# An antibody against a bacterial nucleotidyltransferase family protein

The site on this bacterial nucleotidyltransferase family protein posed a problem of mixed chemistry. Aromatic and aliphatic side chains, which are readily buried, lay among carboxylates, which are costly to remove from water without a polar partner.

Target sequence: MPPRQLEIPRHELEAFCRRWGIARLALFGSVLRDDFRADSDVDVLVEFLPDVHVTLFDMAEMQEELGCLFGRPVDLRTPGDLSRYFRQSVMEQAQVQYVA

Starting antibody Fv: VH: QVQLLESGGKLVKPGGSLRLSCAASGFTFSNYYMIWIRQAPGKGLEWISYILRSGNLKIYADSLMGRFTISRDNAKNSLYLQMNSLRTEDTAVYYCARRRPGGIYYEDPDEYKVHWGQGTLVTVSS VL: DIVMTQSPLSLPVTPGEPASISCRSSQSLEQDNIPDLIEWYLQKPGQSPQLLIYLISKRASGVPDRFSGSGSGTDFTLKISRVEAEDAGVYYCMQIMWKDPTFGGGTKVEIK

Structure prediction before any mutation:
């Protein structure tokens, strides 16, 4: 029963997701477990709305902005970035923070 | 009208340093990613570096790591490239370019535009 | 790094005839909700490069409809249906899928 150790500024997160055309944003990895440390990165999974176009520059910008929002470095991923061996498990265990 | 004007290119000796500038006008500079690209004589285009809107994230081509530093001053609408330990293979025309962030629907057909400056020539020779 | 290989390197064309330029990436790059980000640029003699095509096939503002882009996977093509004298210059493809954008080597289009 790991405690939640990350404060999420909900209004700012919603604005971020709407601005970038995000359909779904979820947390995964150590932030959901007891081994999350003060210096740990926050693993974030995003899926975009249909017809949204982002570049690799945009992904880097989103990652930086989320880091500022969470007060920690963020590791931003899409489902396609996940290992085929672990993708299903990660997506099932991820804790959703925003849905469009 | 969007304008990007590079300056500071000149002849320098190997091992020297040089700072390039890119003056921006005709758009809200702080809303755009900025990029440096170069073109050696008789060669193609080579990406060098980009910098996010706030200036906090800077990404470099692997071959240039440690020798070049990108920076921006949003109050002065200016982009910079500090080049140190210059080598003859750094001889090129250096261009700055802007790129708009994506994400939401583009309502204006020009929003996806990439716009390039005219370039400034750096020559590194003994 | 993703290598972009263009062919031909040089393409002499008679005005009014079609032209076709090939660009091949060393890897297929599709990911969820991030489409292949292939762009085409024209550098006319003495000028800086200008954007022609983005997102594989979309024409930039002011680009004539004789220019078209297509492709998928590792193979991408720029076509000019009827070459005009003003189309002379060097054409570059570029990918921006990964953090290190890369350009093709260029194709010089010359008007005969």
């Amino acid at each position: 029963m790991p405690p939640r150790q990350l404060e999420i500024p909900r209004h700012e997160l919603e604005a971020f997701c709407r601005r970038w055309g995000i359909a779904r944003l979820a947390l995964f990895g150590s932030v959901l477990r007891d081994d999350f440390r003060a210096d740990s990165d926050v693993d974030v999974l995003v899926e975009f709305l249909p017809d949204v176009h982002v570049t690799l520059f945009d992904m880097a910008e989103m990652q930086e902005e989320l880091g500022c929002l969470f007060g920690r470095p963020v590791d931003l991923r899409t489902p396609g970035d996940l290992s085929r061996y672990f993708r299903q498990s990660v997506m099932e265990q991820a804790q959703v923070q925003y849905v469009a | 009208q969007v304008q990007l004007l590079e300056s500071g290119g000149k002849l320098v000796k190997p091992g020297g340093s040089l700072r390039l500038s890119c003056a921006a006008s005709g758009f809200t500079f702080s809303n755009y990613y900025m990029i440096w690209i170069r073109q050696a004589p008789g060669k193609g285009l080579e990406w060098i570096s980009y910098i996010l809107r706030s200036g906090n994230l800077k990404i470099y081509a692997d071959s240039l790591m440690g020798r070049f530093t990108i920076s921006r001053d949003n109050a002065k609408n200016s982009l910079y490239l500090q080049m140190n330990s210059l080598r003859t293979e750094d001889t090129a025309v250096y261009y700055c370019a802007r790129r708009r962030p994506g994400g939401i629907y583009y309502e204006d057909p020009d929003e996806y535009k990439v716009h390039w400056g005219q370039g400034t020539l750096v020559t590194v020779s003994s | 790094d993703i290598v972009m290989t263009q062919s031909p390197l040089s393409l002499p064309v008679t005005p009014g005839e079609p032209a076709s330029i090939s660009c091949r990436s060393s890897q297929s790059l599709e990911q969820d909700n991030i489409p292949d980000l292939i762009e085409w640029y024209l550098q006319k003699p003495g000028q800086s490069p200008q954007l022609l095509i983005y997102l594989i096939s979309k024409r930039a503002s002011g680009v004539p409809d004789r220019f078209s882009g297509s492709g998928s996977g590792t193979d991408f093509t720029l076509k000019i249906s009827r070459v005009e004298a003003e189309d002379a210059g060097v054409y570059y493809c570029m990918q921006i899928m990964w953090k290190d954008p890369t350009f093709g080597g260029g194709t010089k289009v010359e008007i005969k």

All structures and outcomes here were computed, and none was checked by experiment. Numbering runs sequentially along each chain, not by an antibody scheme. Antibody residues are marked heavy or light, and unmarked residues are the target's. Each design was compared with its parent, the best design up to that point.

## The loops around Phe57 and Asp58

The first design combined heavy Gly102 to Leu with light Asn33 to Asp, and it scored far below the parent. The backbone of heavy Gly102 had hydrogen-bonded to Asp58, while light Asn33 had only grazed Glu47 and nearby residues. The variant could not be placed reliably on the target. Crowding by the leucine or repulsion between the acids might have been responsible.

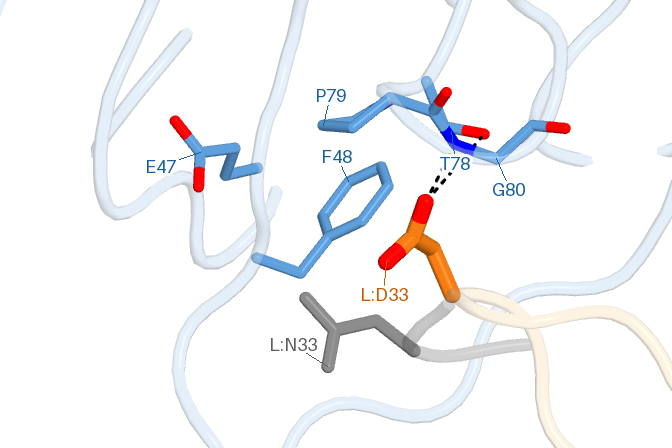
Light Asn33 to Asp near target Glu47, Phe48 and Thr78, with the old side chain gray, the new one orange and target residues blue. In every panel, a dashed line is a polar contact in that particular model; only those that persist from model to model count as bonds in the text.

Heavy Ser54 to Lys, heavy Glu107 to Arg and light Ile96 to Val together left computed binding about level. Neither heavy position held a lasting contact before or after, so the new positive charges found no partner. The valine kept the packing on Thr55, added Phe57 and made a backbone hydrogen bond with Leu56, without net benefit.

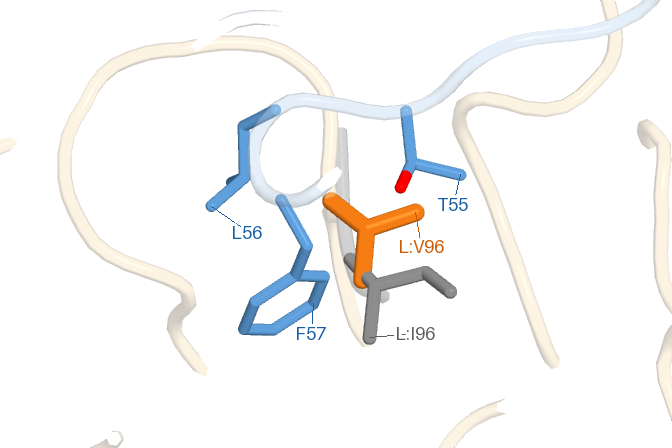
Light Ile96 to Val beside target Thr55, Leu56 and Phe57.

Pairing heavy Leu52 to Ala with heavy Glu107 to Arg also made little difference in silico. The alanine lay against Phe57, whereas the leucine had rested on Glu61, and the arginine reached Asp51. Heavy Leu57 gained contact with Phe57 as light Pro101 lost it, suggesting an even trade.

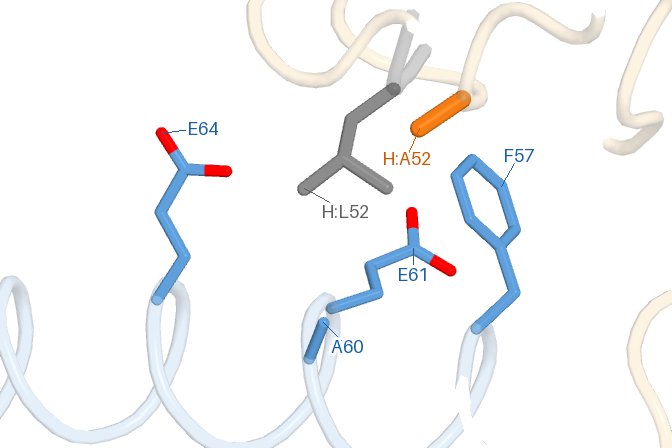
Heavy Leu52 to Ala among target Phe57, Ala60, Glu61 and Glu64.

With heavy Gly102 to Thr and light Gln31 to His, computed binding fell steeply. No dependable pose emerged to preserve the glycine's bond to Asp58. Light Gln31 had merely brushed Asp81, so suspicion fell on the branched threonine, though it was not tested alone.

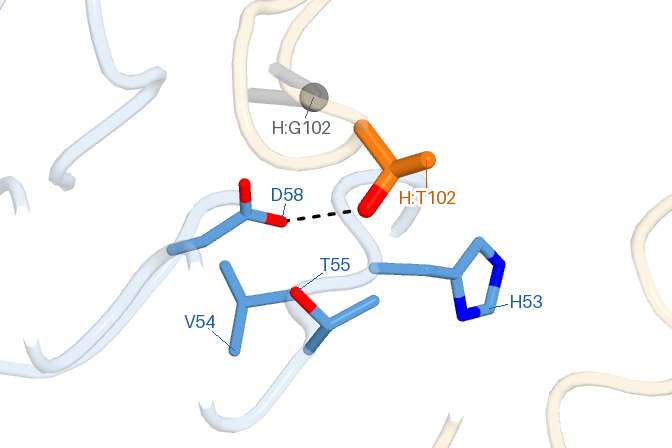
Heavy Gly102 to Thr near target His53, Val54, Thr55 and Asp58.

A design carrying heavy Ile35 to Val and light Lys99 to Pro underperformed the parent in silico. The shorter valine lost a faint contact with Phe57, and the proline, like the lysine, hardly met Leu56. These small differences did not explain the decline.

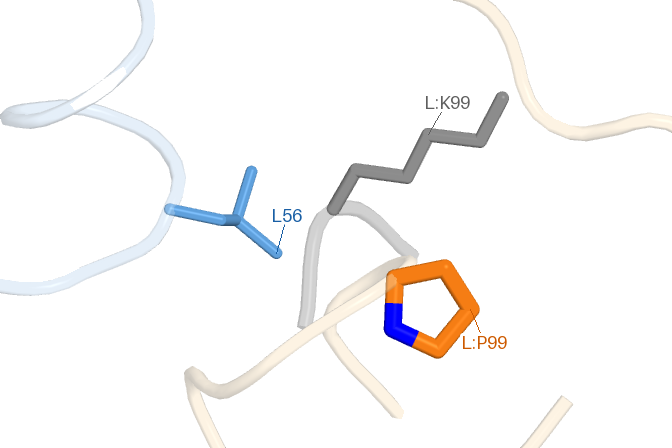
Light Lys99 to Pro near target Leu56, with the old binder overlaid on the new pose.

Heavy Gly102 to Ala, light Met97 to Arg and light Lys99 to Arg made the antibody less likely to bind, by the model. Both light positions stayed marginal to Leu56. The alanine retained the bond to Asp58, but neighboring heavy Gly103 lost its backbone bond with His53. Perhaps even a methyl group disturbed this loop, which would fit the heavier losses in designs with leucine or threonine there.

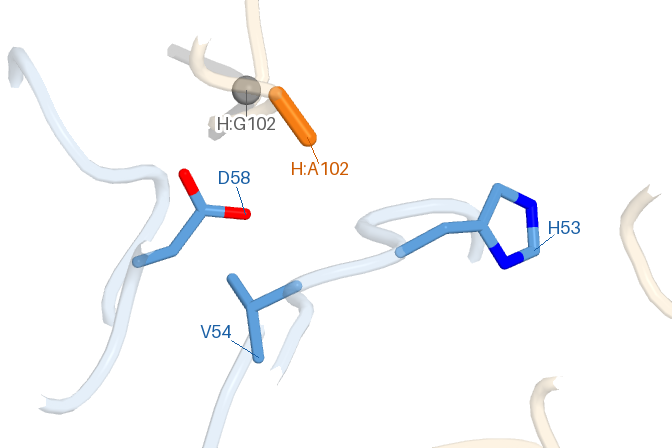
Heavy Gly102 to Ala beside target His53, Val54 and Asp58.

The combination of heavy Leu52 to Ala, light Gln31 to Asn and light Trp98 to Gln scored about even with the parent. The alanine again settled against Phe57, and heavy Tyr33 gained a hydrogen bond to Glu61. The light positions remained at the fringes of Asp81 and Leu56. The starting antibody was still the parent.

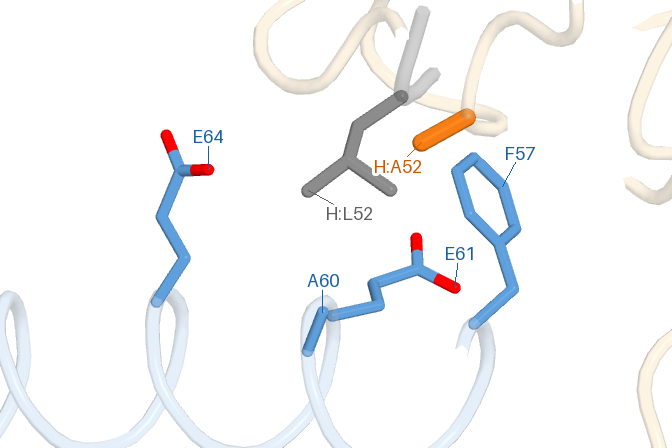
Heavy Leu52 to Ala with target Phe57, Ala60, Glu61 and Glu64.

## The rim near Val52 and the anchoring side chains

Computed binding went up with heavy Leu52 to Ala, heavy Ile104 to Leu and light Lys58 to Arg. Heavy Ile104 had skimmed the stretch from Arg18 to Gly21, whereas the leucine packed against Val52 and adjacent heavy Tyr105 formed a backbone bond with Asp51. Heavy Trp47 also reached Phe57. The alanine only grazed Glu61, and light position 58 still had no steady contact. A better-seated heavy CDR3 loop was a plausible cause, although no swap was isolated. All three were carried into the new parent.

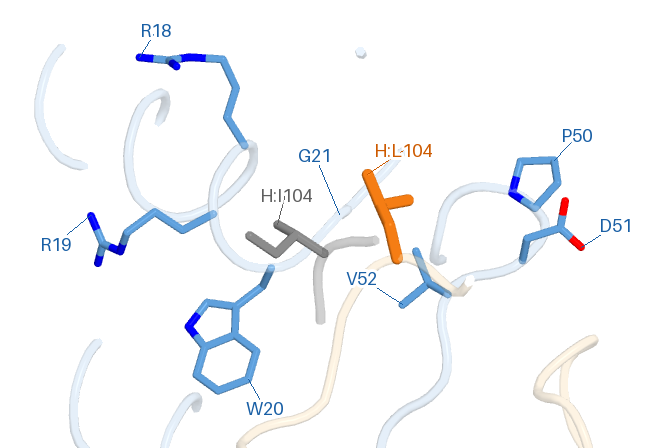
Heavy Ile104 to Leu near target Arg19, Trp20, Asp51 and Val52.

Heavy Tyr33 to Asn with heavy Ile35 to Arg scored far below this parent. The tyrosine had packed on Phe57, Asp58 and Glu61 and hydrogen-bonded to both acids, but asparagine scarcely reached them. The arginine lost the isoleucine's slight touch on Phe57. The pose moved, bringing heavy Arg53 close to the like-charged Arg19. Losing a ring that served both kinds of surface probably contributed.

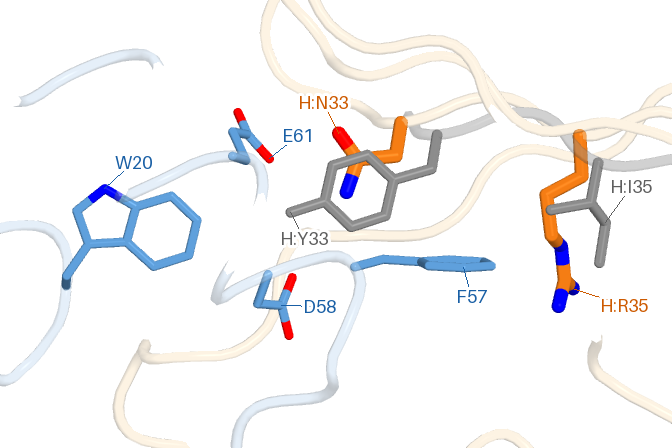
Heavy Tyr33 to Asn and heavy Ile35 to Arg near target Trp20, Phe57, Asp58 and Glu61.

After heavy Gly103 to Gln and light Asp32 to Ser, the antibody was much less likely to bind, by the model. The glycine had paired its backbone with that of His53, and the aspartate had hydrogen-bonded to Thr78 and the backbone of Gly80. The variant's pose was too uncertain to show which swap mattered.

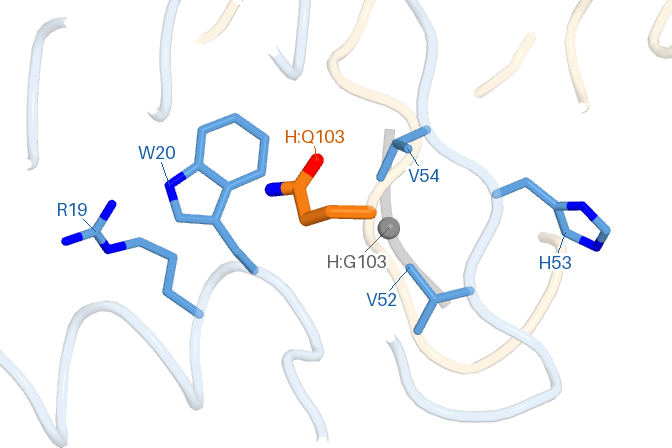
Heavy Gly103 to Gln near target Trp20, Val52, His53 and Val54.

## The acidic helix around Glu61

Heavy Arg53 to Ile and heavy Tyr112 to Thr lowered computed binding. The arginine had formed salt bridges with Glu61 and Glu65, which isoleucine could not replace, and the threonine gave up the tyrosine's packing on His53. In the shifted pose, heavy Tyr105 moved its backbone bond from Asp51 to Arg19, evidently without making up the loss.

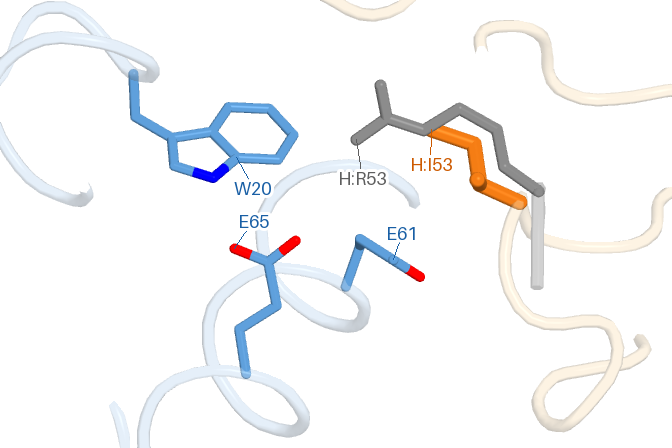
Heavy Arg53 to Ile beside target Trp20, Glu61 and Glu65.

The design with heavy Arg53 to Asn, heavy Asn56 to Tyr and heavy Leu104 to Lys underperformed badly in silico. The salt bridges vanished again, the tyrosine merely skirted Glu64 and Cys68, and the lysine exchanged packing on Val52 for a faint contact with Asp51. The pose also shifted. Both neutral replacements of heavy Arg53 had thus accompanied declines, suggesting that its charge mattered.

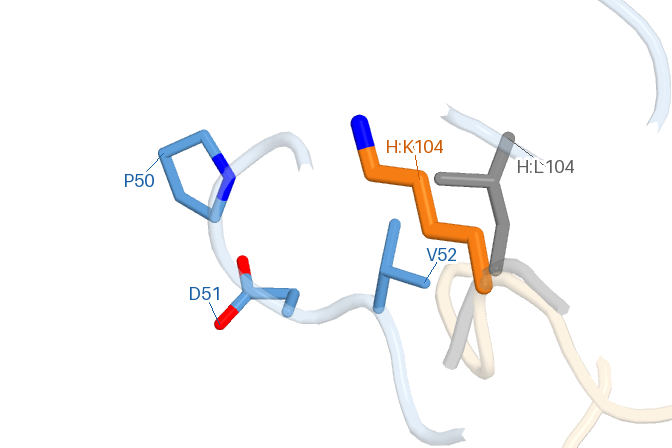
Heavy Leu104 to Lys near target Pro50, Asp51 and Val52.

Heavy Tyr33 to Phe, heavy Tyr50 to Asp and light Leu37 to Lys sent computed binding sharply down. No credible complex was predicted. The first swap removed a hydroxyl suited to Asp58 and Glu61, while the others put charges where side chains had packed on Phe57 and Thr55. Any of these could have been costly.

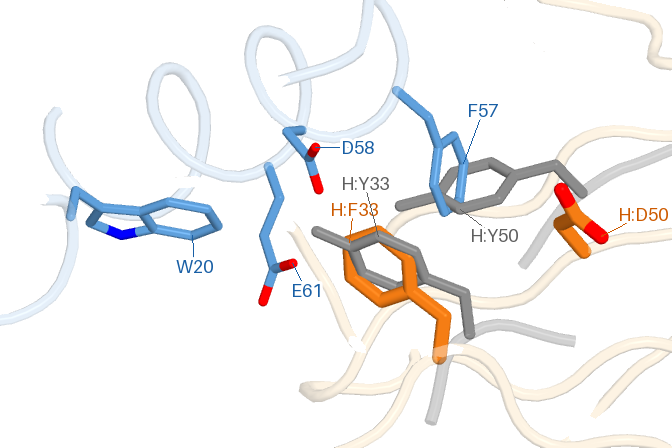
Heavy Tyr33 to Phe and heavy Tyr50 to Asp near target Trp20, Phe57, Asp58 and Glu61.

Heavy Ser54 to Tyr with heavy Leu57 to Glu scored far above the parent. The serine had hardly reached Glu64, but the tyrosine packed on Glu64 and Cys68. The glutamate kept the leucine's contact with Ala60, extended along Gln63 and Glu64, and hydrogen-bonded to Gln63. Both new residues also bonded to Glu64 through their backbones. This broader grip on the helix apparently outweighed the loss of the bonds from heavy Tyr33 to Asp58 and from heavy Gly103 to His53. The swaps shared the credit and were both carried forward.

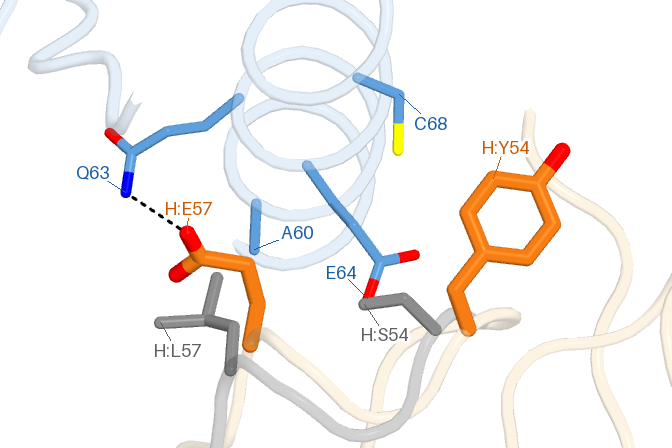
Heavy Leu57 to Glu and heavy Ser54 to Tyr against target Ala60, Gln63, Glu64 and Cys68, with the old binder overlaid on the new pose.

Heavy Pro101 to Leu and light Leu55 to Gln underperformed that parent in silico. The new side chains kept the old packing, on Trp20 and Glu61 and on His53 respectively. Heavy Gly103 regained its bond with His53, but heavy Tyr106 lost its hydrogen bond to Asp58. The proline's rigidity may have helped hold the loop in shape.

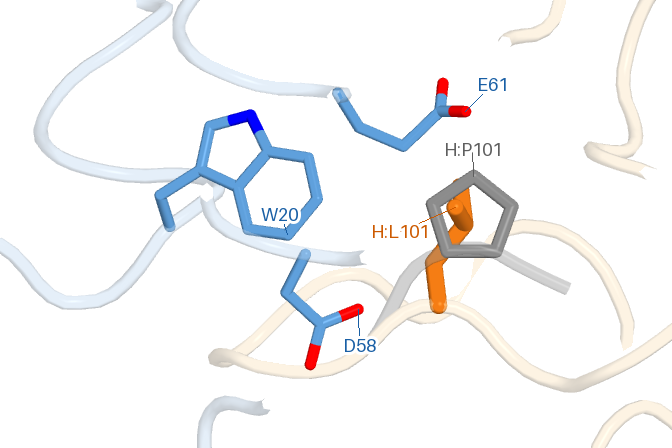
Heavy Pro101 to Leu beside target Trp20, Asp58 and Glu61.

## The interface as a whole

The best design carried heavy Leu52 to Ala, Ser54 to Tyr, Leu57 to Glu and Ile104 to Leu, plus light Lys58 to Arg. It scored far above the start, with a confidently predicted interface.

Final antibody Fv: VH: QVQLLESGGKLVKPGGSLRLSCAASGFTFSNYYMIWIRQAPGKGLEWISYIARYGNEKIYADSLMGRFTISRDNAKNSLYLQMNSLRTEDTAVYYCARRRPGGLYYEDPDEYKVHWGQGTLVTVSS VL: DIVMTQSPLSLPVTPGEPASISCRSSQSLEQDNIPDLIEWYLQKPGQSPQLLIYLISRRASGVPDRFSGSGSGTDFTLKISRVEAEDAGVYYCMQIMWKDPTFGGGTKVEIK

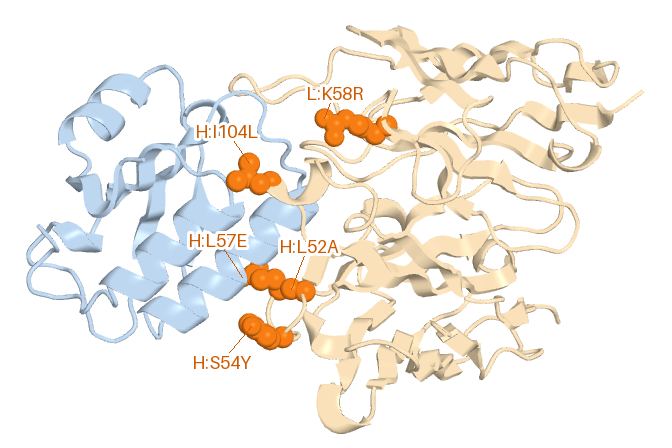
The final complex, with the target pale blue, the binder pale orange and side chains that differ from the start shown as orange spheres.

The predictions favored aromatic and nonpolar cover for Phe57, supplied chiefly by heavy Tyr33, Trp47 and Tyr50, with light Leu37 and Ile96 against Thr55. The acids called for specific partners: heavy Arg53 for Glu61 and Glu65, the backbone of heavy residues 53 to 57 for Glu64, and heavy Gly102 and Tyr106 for Asp58. Along the helix, the model preferred heavy Tyr54 reaching Cys68 together with heavy Glu57 bonding to Gln63. At the edges, it favored heavy Leu104 and retention of light Asp32 by Thr78.

Although swaps were always tested in groups, the predictions argued against side chains on heavy Gly102 or Gly103, replacing heavy Pro101 or Tyr33, neutralizing heavy Arg53, and putting charges into the packing around Phe57 and Thr55.